Side-chain replacements in a minibinder for holo-[acyl-carrier-protein] synthase

The target was holo-[acyl-carrier-protein] synthase from unclassified Enterobacteriaceae.

Target sequence: MKIIGIGIDIVEIKRIKKIFYKFKNRFAHKILSINEWNYYIKNNNKHNIYYLAKRFAIKESAVKALHTGFTNGIFFNQFELYSNKNGKPKLKFFNQALNIVNKMQYKNIHISLSDEKKYVCAIVIIEG

Starting binder sequence: MSRRERRYKFEARPPSPNPRLTADVVVDEDTGEAIVHVTLTTYDPKTGKRSTKEIVIYLKNGKARIRRL

The predicted pose of the binder on its target:
Amino acid sequence: MKIIGIGIDIVEIKRIKKIFYKFKNRFAHKILSINEWNYYIKNNNKHNIYYLAKRFAIKESAVKALHTGFTNGIFFNQFELYSNKNGKPKLKFFNQALNIVNKMQYKNIHISLSDEKKYVCAIVIIEG
Amino acid sequence: MSRRERRYKFEARPPSPNPRLTADVVVDEDTGEAIVHVTLTTYDPKTGKRSTKEIVIYLKNGKARIRRL
């Protein structure tokens, strides 16, 4: 096994609340992939803050694991957090983020999210 | 010890002592198995109390098993 990259991030729920209060759907639209956005709009938001906080944290972790940050044409909406049939969280990549991850020729990507009362913690592990 | 290991350490950026999130990784070069130890440390300045929460991620055969401590 080879670890190609690891990214970790921690997001304070209060911070996401403040940003969401100020920018609402503009913030969500910037953060979310097309599929995440369609779900977000359709379901009208009972858990918006956690939905956004989780996606913010995991996507920050992802670009750290890629060694890129949100630079050179890589944006939040090029990443998508979803659950497979077993309920296991997974990441999808689109556009420039997909190009970068494909160049790494990874074997596996593992992710984990932890919901704390005040924080969301995320880790992305890229295995080669 | 004579085991072949590779070690990595990561910290959430920007670095902060409160909250602080770190990941310590050990890869066994012989088996290709890895252990990722994630630590969240928080400090409540009102009470002076520190809290540490940990997860351990075991990577084996392309699978991850998570143990919360």
């Amino acid at each position: 096994m080879k670890i190609i990259g690891i990214g970790i991030d921690i997001v304070e729920i209060k911070r996401i609340k403040k940003i969401f209060y100020k920018f609402k759907n503009r913030f969500a639209h910037k953060i979310l992939s097309i599929n995440e956005w369609n779900y977000y709009i359709k379901n009208n938001n009972k858990h918006n803050i956690y939905y956004l906080a989780k996606r913010f944290a995991i996507k920050e972790s992802a670009v750290k694991a890629l060694h890129t940050g949100f630079t050179n044409g890589i944006f939040f909406n090029q990443f998508e957090l979803y659950s497979n049939k077993n309920g296991k969280p997974k990441l999808k990549f689109f556009n420039q983020a997909l190009n970068i991850v494909n160049k790494m020729q990874y074997k596996n990507i593992h992710i984990s999210l932890s919901d704390e009362k005040k924080y969301v913690c995320a880790i992305v592990i890229i295995e080669g | 010890m004579s085991r072949r290991e590779r070690r990595y350490k990561f910290e959430a950026r920007p670095p902060s002592p409160n909250p602080r999130l770190t990941a310590d990784v050990v890869v066994d070069e012989d088996t290709g198995e890895a252990i990722v130890h994630v630590t969240l440390t928080t400090y409540d300045p009102k009470t002076g109390k520190r809290s540490t929460k940990e997860i351990v991620i075991y990577l084996k055969n392309g699978k991850a098993r998570i143990r919360r401590l």

All structures and binding effects described here were computed predictions, and experiments might show otherwise.

The first variant changed the binder's glycine 62 and lysine 63 both to arginine, and predicted engagement of the target waned sharply. Loop residue Gly62 had grazed the target's Asn108, His110 and Glu127, and Lys63 had grazed the same histidine. The variant had no reliable placement on the target. The loop may have needed glycine's backbone freedom, although the two replacements were not separated. The starting design was kept.

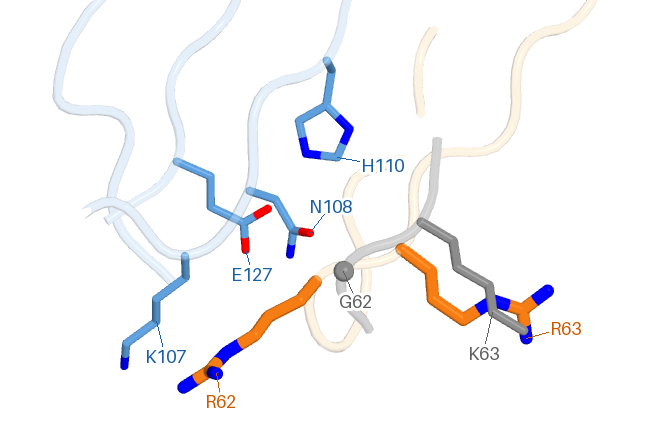
Glycine 62 and lysine 63 to arginine, with old side chains in gray, new ones in orange, and target Lys107, Asn108, His110 and Glu127 in blue. The close-ups each come from a single predicted structure, whose polar contacts are dashed; a bond that most other predictions lack is treated as absent in the text.

What alanine 12 to valine with threonine 22 to valine did to predicted binding, relative to the best design so far, was reduce it. In a binder loop, Ala12 had rested against target Ile8 and Asp9, and the larger valine also reached Ile10. Binder position 22 only brushed target Ile8 in either form. The added contact did not explain the decline, and neither replacement was retained.

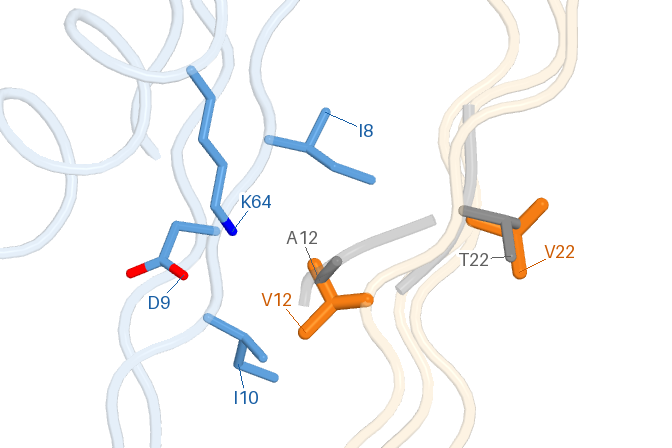
Alanine 12 and threonine 22 to valine, near target Ile8, Asp9, Ile10 and Lys64.

For the binder in complex with the target, leucine 21 to alanine with leucine 40 to phenylalanine was predicted to be roughly affinity-neutral. Binder Leu21 had covered target Ile8, Asp9, Ile10 and Cys121, whereas alanine reached only Ile8. On the neighboring binder strand, Phe40 kept target Cys121 and exchanged Glu116 for Ile10, while binder Val25 lost target Ile6. The large ring plausibly filled some of the space vacated by Leu21, but the pair was not adopted.

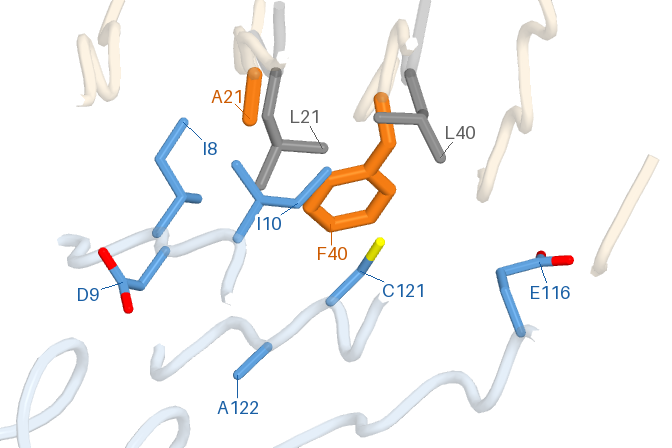
Leucine 21 to alanine and leucine 40 to phenylalanine, near target Ile8, Asp9, Ile10, Glu116 and Cys121.

In the model, alanine 12 to valine with glycine 32 to proline appeared to leave the binder worse at binding the target. Val12 again added target Ile10, and binder position 32 stayed at the fringe of target Met1. Binder Val27 now leaned on that methionine and Thr31 made a backbone hydrogen bond with it, but Leu59 lost it and Val25 lost target Ile6. Both Val12 variants were discarded, which cast suspicion on a branched side chain in this loop without isolating it.

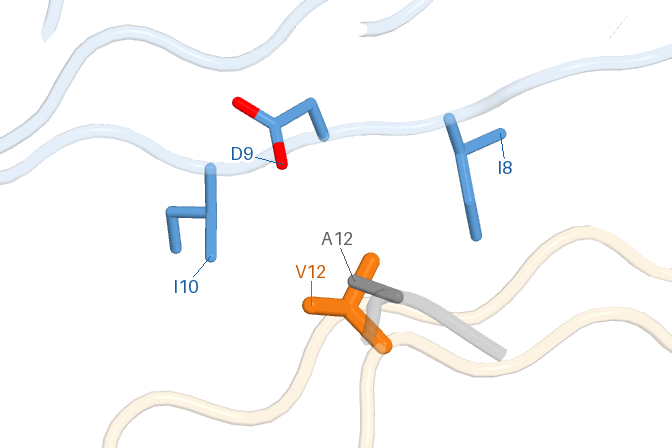
Alanine 12 to valine, beside target Ile8, Asp9 and Ile10.

Next, leucine 59 to valine was examined alone. Predicted binding was greatly diminished by it. From its binder strand, Leu59 had spanned target Met1, His110 and Ile125, and with valine no dependable complex emerged. Valine is also hydrophobic and suits strands, so the likely deficit was reach, its side chain being a carbon shorter. Leucine stayed.

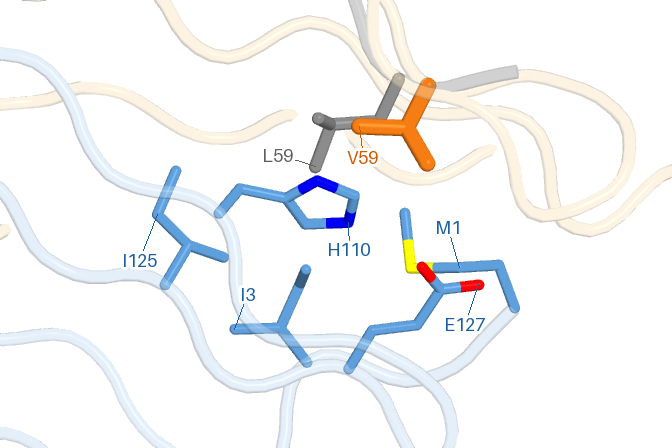
Leucine 59 to valine, among target Met1, Ile3, His110, Ile125 and Glu127.

With phenylalanine 10 to methionine and leucine 21 to methionine, modelled engagement of the target waned. Binder Met10 kept the phenylalanine's contact with target Ile6 and added Ile8. Binder Met21 held target Ile8, Ile10 and Cys121 but let go of Asp9. Flexible methionines may have fitted this strand surface less snugly than the residues they displaced, and both were dropped.

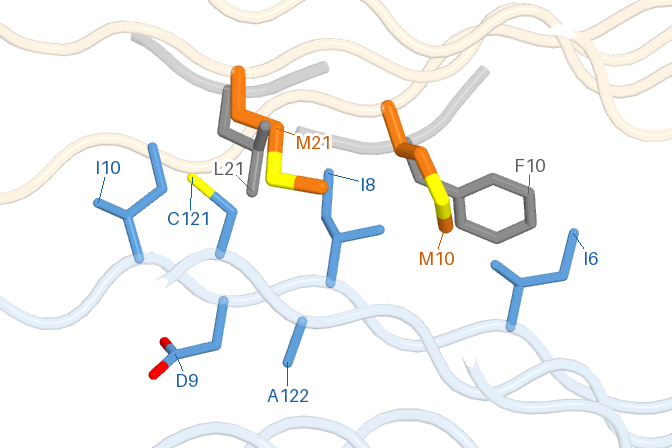
Leucine 21 and phenylalanine 10 to methionine, near target Ile6, Ile8, Asp9, Ile10 and Cys121.

The effect of phenylalanine 10 to valine with leucine 59 to glycine was to reduce predicted binding severely. The binder could no longer be positioned with any certainty, and the variant was rejected. Glycine removed the side chain that had bridged target Met1, His110 and Ile125. Given the earlier result at binder position 59, that could have sufficed, so the cost of losing the ring beside target Ile6 remained unknown.

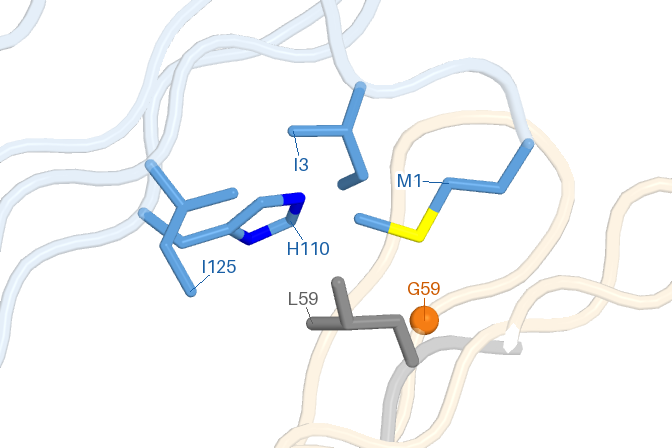
Leucine 59 to glycine, among target Met1, Ile3, His110 and Ile125.

Alanine 34 to glutamate with isoleucine 66 to methionine was a strongly affinity-reducing change in the computed complex. These binder strand residues had made only glancing contacts, Ala34 with target Met1 and Ile66 with target Ser112, yet the variant had no trustworthy binding arrangement. A charge near the target's hydrophobic amino-terminal residues, or a disturbance of the binder's own sheet, might have been responsible. Neither replacement was kept.

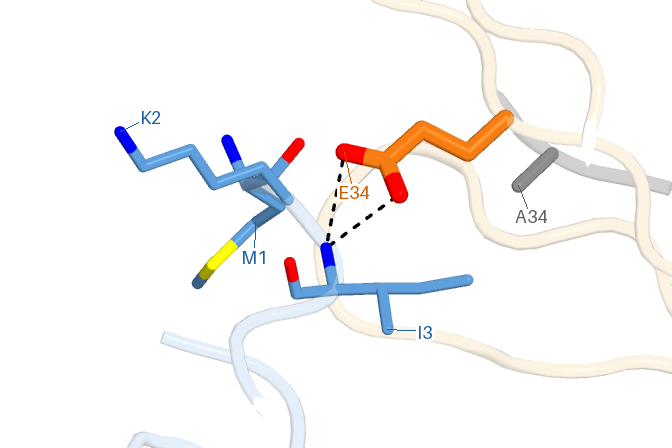
Alanine 34 to glutamate, near target Met1, Lys2 and Ile3.

In the model, lysine 63 to histidine appeared to leave the binder no better or worse at binding. Either side chain merely skimmed target His110, and a new hydrogen bond from binder Arg68 to the backbone of target Leu113 brought no evident benefit. Lysine therefore seemed dispensable here, although the starting sequence remained the best design so far.

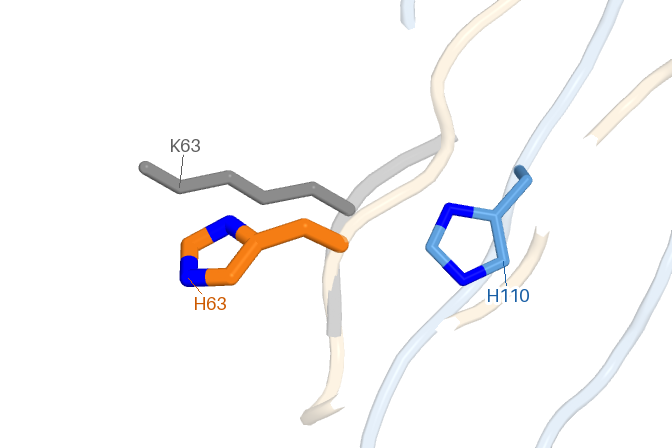
Lysine 63 to histidine, beside target His110.

Phenylalanine 10 to leucine was then examined with alanine 64 to tyrosine. Predicted binding was greatly diminished, and the pair was set aside. Binder Ala64 had sat directly against target His110, where a tyrosine ring might have found no room. With no credible complex to inspect, such crowding could not be distinguished from the loss of the aromatic contact with target Ile6.

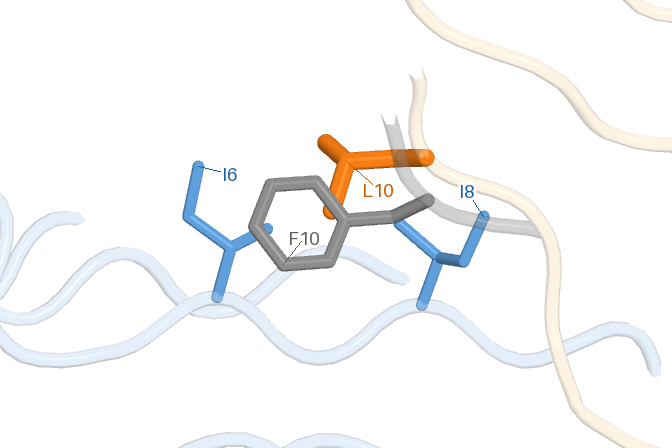
Phenylalanine 10 to leucine, overlaid on the earlier design's pose near target Ile6 and Ile8.

Predicted engagement by the variant carrying phenylalanine 10 to tyrosine and arginine 68 to histidine persisted essentially unchanged. Binder Tyr10 preserved an aromatic ring on target Ile6 and also met Ile8, while His68 gave up the arginine's faint contacts with target Leu113 and Ser114. Both replacements may have been neutral, or a gain may have offset a loss. The starting design again stood.

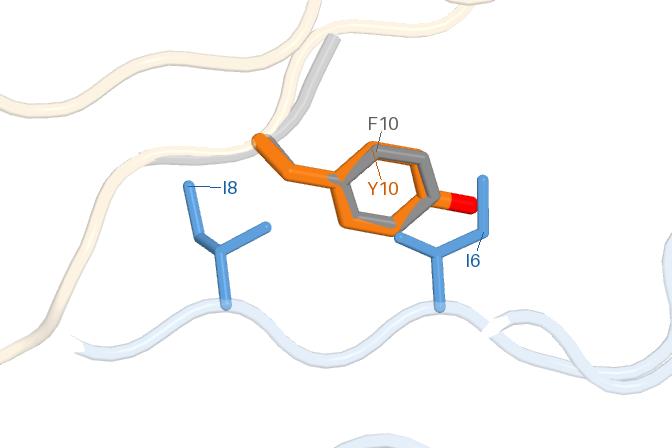
Phenylalanine 10 to tyrosine, beside target Ile6 and Ile8.

What valine 27 to isoleucine with leucine 59 to valine did to computed binding was reduce it drastically. Binder Val27 had lain at the edge of target Met1 and Ile3, near the patch covered by Leu59. Enlarging it evidently did not compensate for the shorter residue at position 59, since the model again found no convincing placement. The variant was discarded.

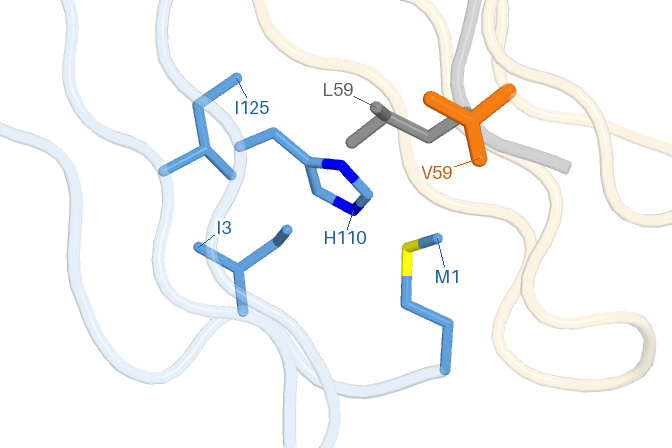
Leucine 59 to valine, overlaid on the earlier design's pose among target Met1, Ile3, His110 and Ile125.

For the complex, leucine 40 to asparagine with isoleucine 66 to glycine was predicted to be strongly affinity-reducing. Binder Leu40 had lain against target Glu116 and Cys121, and Ile66 had brushed target Ser112. Asparagine made a hydrophobic contact residue polar, and glycine tends to destabilize strands. Either could have explained why the binding geometry became uncertain, and neither was retained.

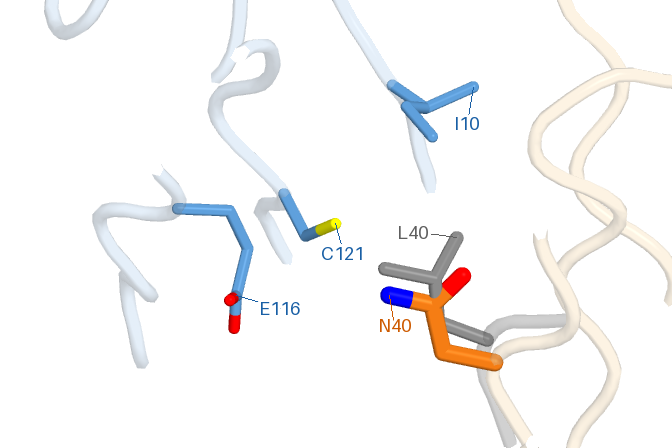
Leucine 40 to asparagine, overlaid on the earlier design's pose near target Ile10, Glu116 and Cys121.

In the model, phenylalanine 10 to tyrosine with alanine 34 to serine appeared to leave the binder far better at binding the target. Tyr10 stayed on target Ile6, and Ser34 lightly touched target Ile3 instead of Met1. Binder Leu59 likewise shifted from target Met1 to Ile3, while binder Ala12 and Val25 eased away from target Ile8 and Ile6, respectively. A small reseating of the binder may have helped, but these contacts did not clearly explain so large a gain. Neither replacement had been tested alone, and both were carried forward in the new best design so far.

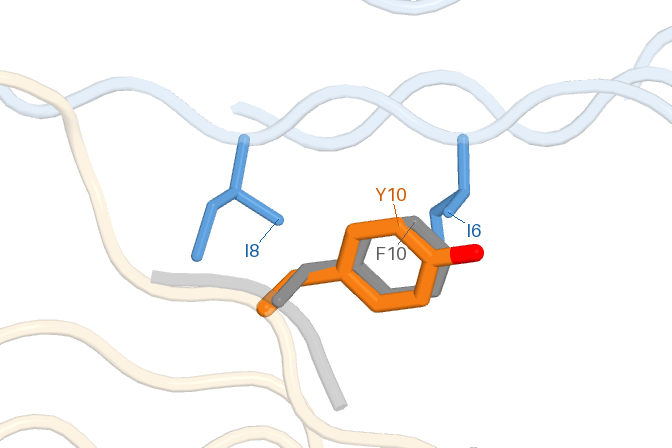
Phenylalanine 10 to tyrosine, with target Ile6 and Ile8.

On this background, alanine 12 to serine was examined. Predicted binding was diminished by it. Binder Ala12 had been in light contact with target Ile8, Asp9 and Ile10, and serine kept only the marginal contacts with the two isoleucines. A hydroxyl probably suited those nonpolar neighbors poorly. As the valine variants had also fared worse, the position seemed to favor a residue both small and nonpolar, and alanine stayed.

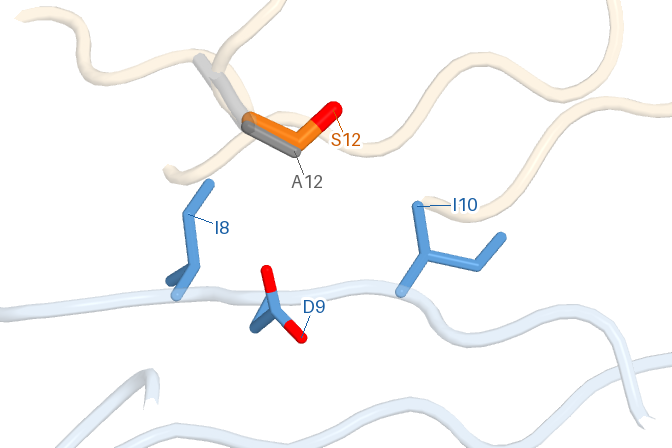
Alanine 12 to serine, beside target Ile8, Asp9 and Ile10.

With leucine 40 to isoleucine and arginine 68 to glutamate, predicted engagement waned steeply. Binder Ile40 kept target Cys121 but lost Glu116, and Glu68 lost the arginine's slight contact with target Ser114, although binder Ala12 settled back onto target Ile8. Branching nearer the backbone at position 40 or the charge reversal at position 68 could have done the harm. Both were rejected.

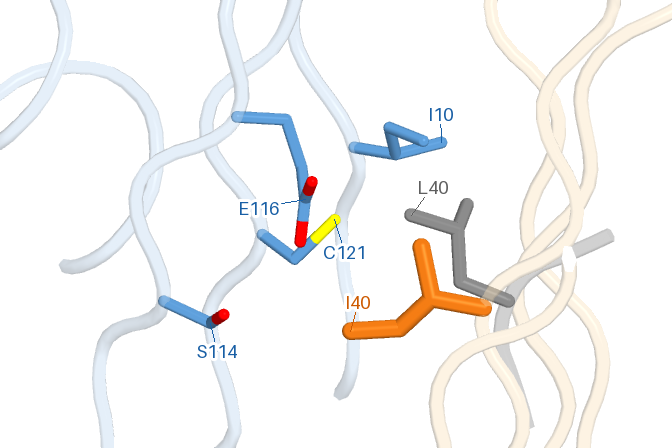
Leucine 40 to isoleucine, near target Ile10, Ser114, Glu116 and Cys121.

Relative to the best design so far, the effect of asparagine 18 to leucine was to reduce predicted binding. Neither residue in this binder loop made lasting contact with the target, and binder Ala12 regained target Ile8, so the contacts offered no explanation. Asparagine, which often supports turns, may have helped shape the loop, and it was retained.

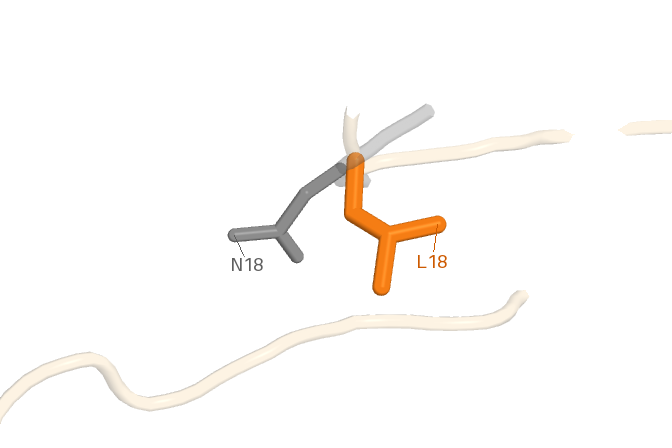
Asparagine 18 to leucine, with no target residue near enough to be drawn.

For the binder in complex with the target, proline 19 to alanine was predicted to be a strongly affinity-enhancing change. At the start of the binder's second strand, Pro19 had contacted target Ile10 and Tyr119. Alanine kept only Tyr119, but binder Pro15 now lay against both, and Ala12 closed onto target Ile8. Removing the rigid ring probably let the preceding loop settle on the target. Ala19 joined Tyr10 and Ser34 in the best design so far.

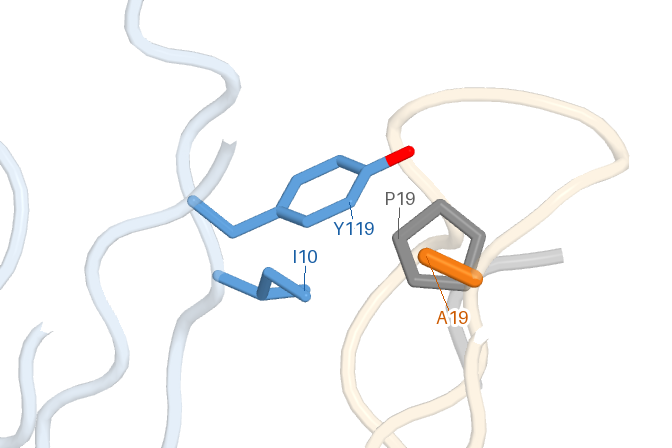
Proline 19 to alanine, beside target Ile10 and Tyr119.

In the model, leucine 21 to valine with glycine 32 to proline appeared to leave the binder worse at binding. Val21 retained target Ile10 but lost Ile8, Asp9 and Cys121, while Pro32, like the glycine, only skirted target Met1. New contacts of binder Val36, Val38 and Leu40 with target Ile6, Ile123 and Ile10, respectively, did not make up the difference. The shorter side chain was a plausible cause, though proline in a strand could also have contributed, and the pair was dropped.

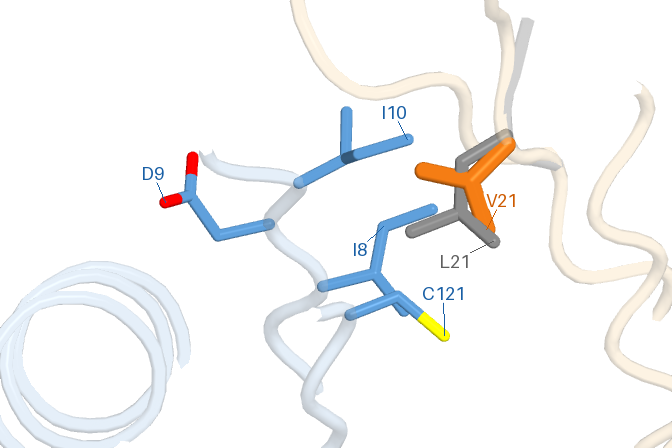
Leucine 21 to valine, among target Ile8, Asp9, Ile10 and Cys121.

The best design overall thus carried phenylalanine 10 to tyrosine, proline 19 to alanine and alanine 34 to serine. It was predicted to bind far better than the starting design, with a confidently modelled interface.

Final binder sequence: MSRRERRYKYEARPPSPNARLTADVVVDEDTGESIVHVTLTTYDPKTGKRSTKEIVIYLKNGKARIRRL

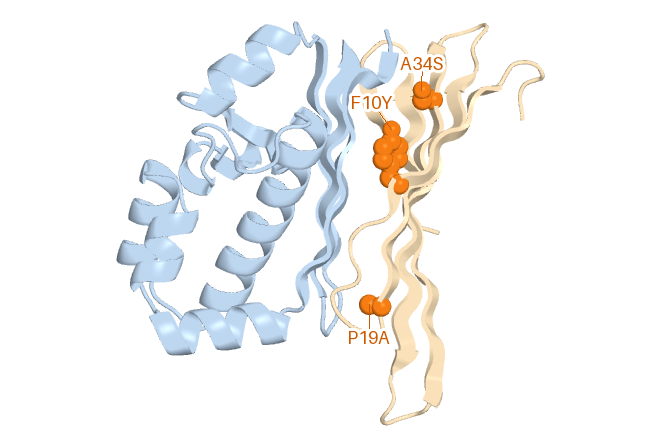
The final complex, with the target in pale blue, the binder in pale orange, and the binder's Tyr10, Ala19 and Ser34 side chains as orange spheres.

The predictions favored a binder that laid a hydrophobic sheet across the target's isoleucine-rich strands. The clearest preference was for leucine at binder position 59, reaching target Ile3, His110 and Ile125, with binder Val36 and Ile57 sharing Ile125 and a small Ala64 against His110. Binder Leu21 covered target Ile8 through Ile10 and Cys121, and Leu40 covered target Glu116 and Cys121, although alanine at 21 paired with phenylalanine at 40 served about equally well. An aromatic residue at binder position 10 suited target Ile6, doing best as tyrosine together with Ser34. Alanines at binder positions 12 and 19 were favored around a loop that placed Pro15 on target Ile10 and Tyr119. Nearby, binder Ser16 hydrogen-bonded to that tyrosine, and binder Asp44 formed a salt bridge with target Lys118.

Within the binder, the predictions argued against shortening Leu59, and against serine at 12, leucine at 18 and proline at 19. Less certainly, because the replacements came in pairs, they disfavored valine at 12, valine or methionine at 21, proline at 32, glutamate at 34, asparagine or isoleucine at 40, bulky residues at 62 and 64, loss of Ile66, and glutamate at 68.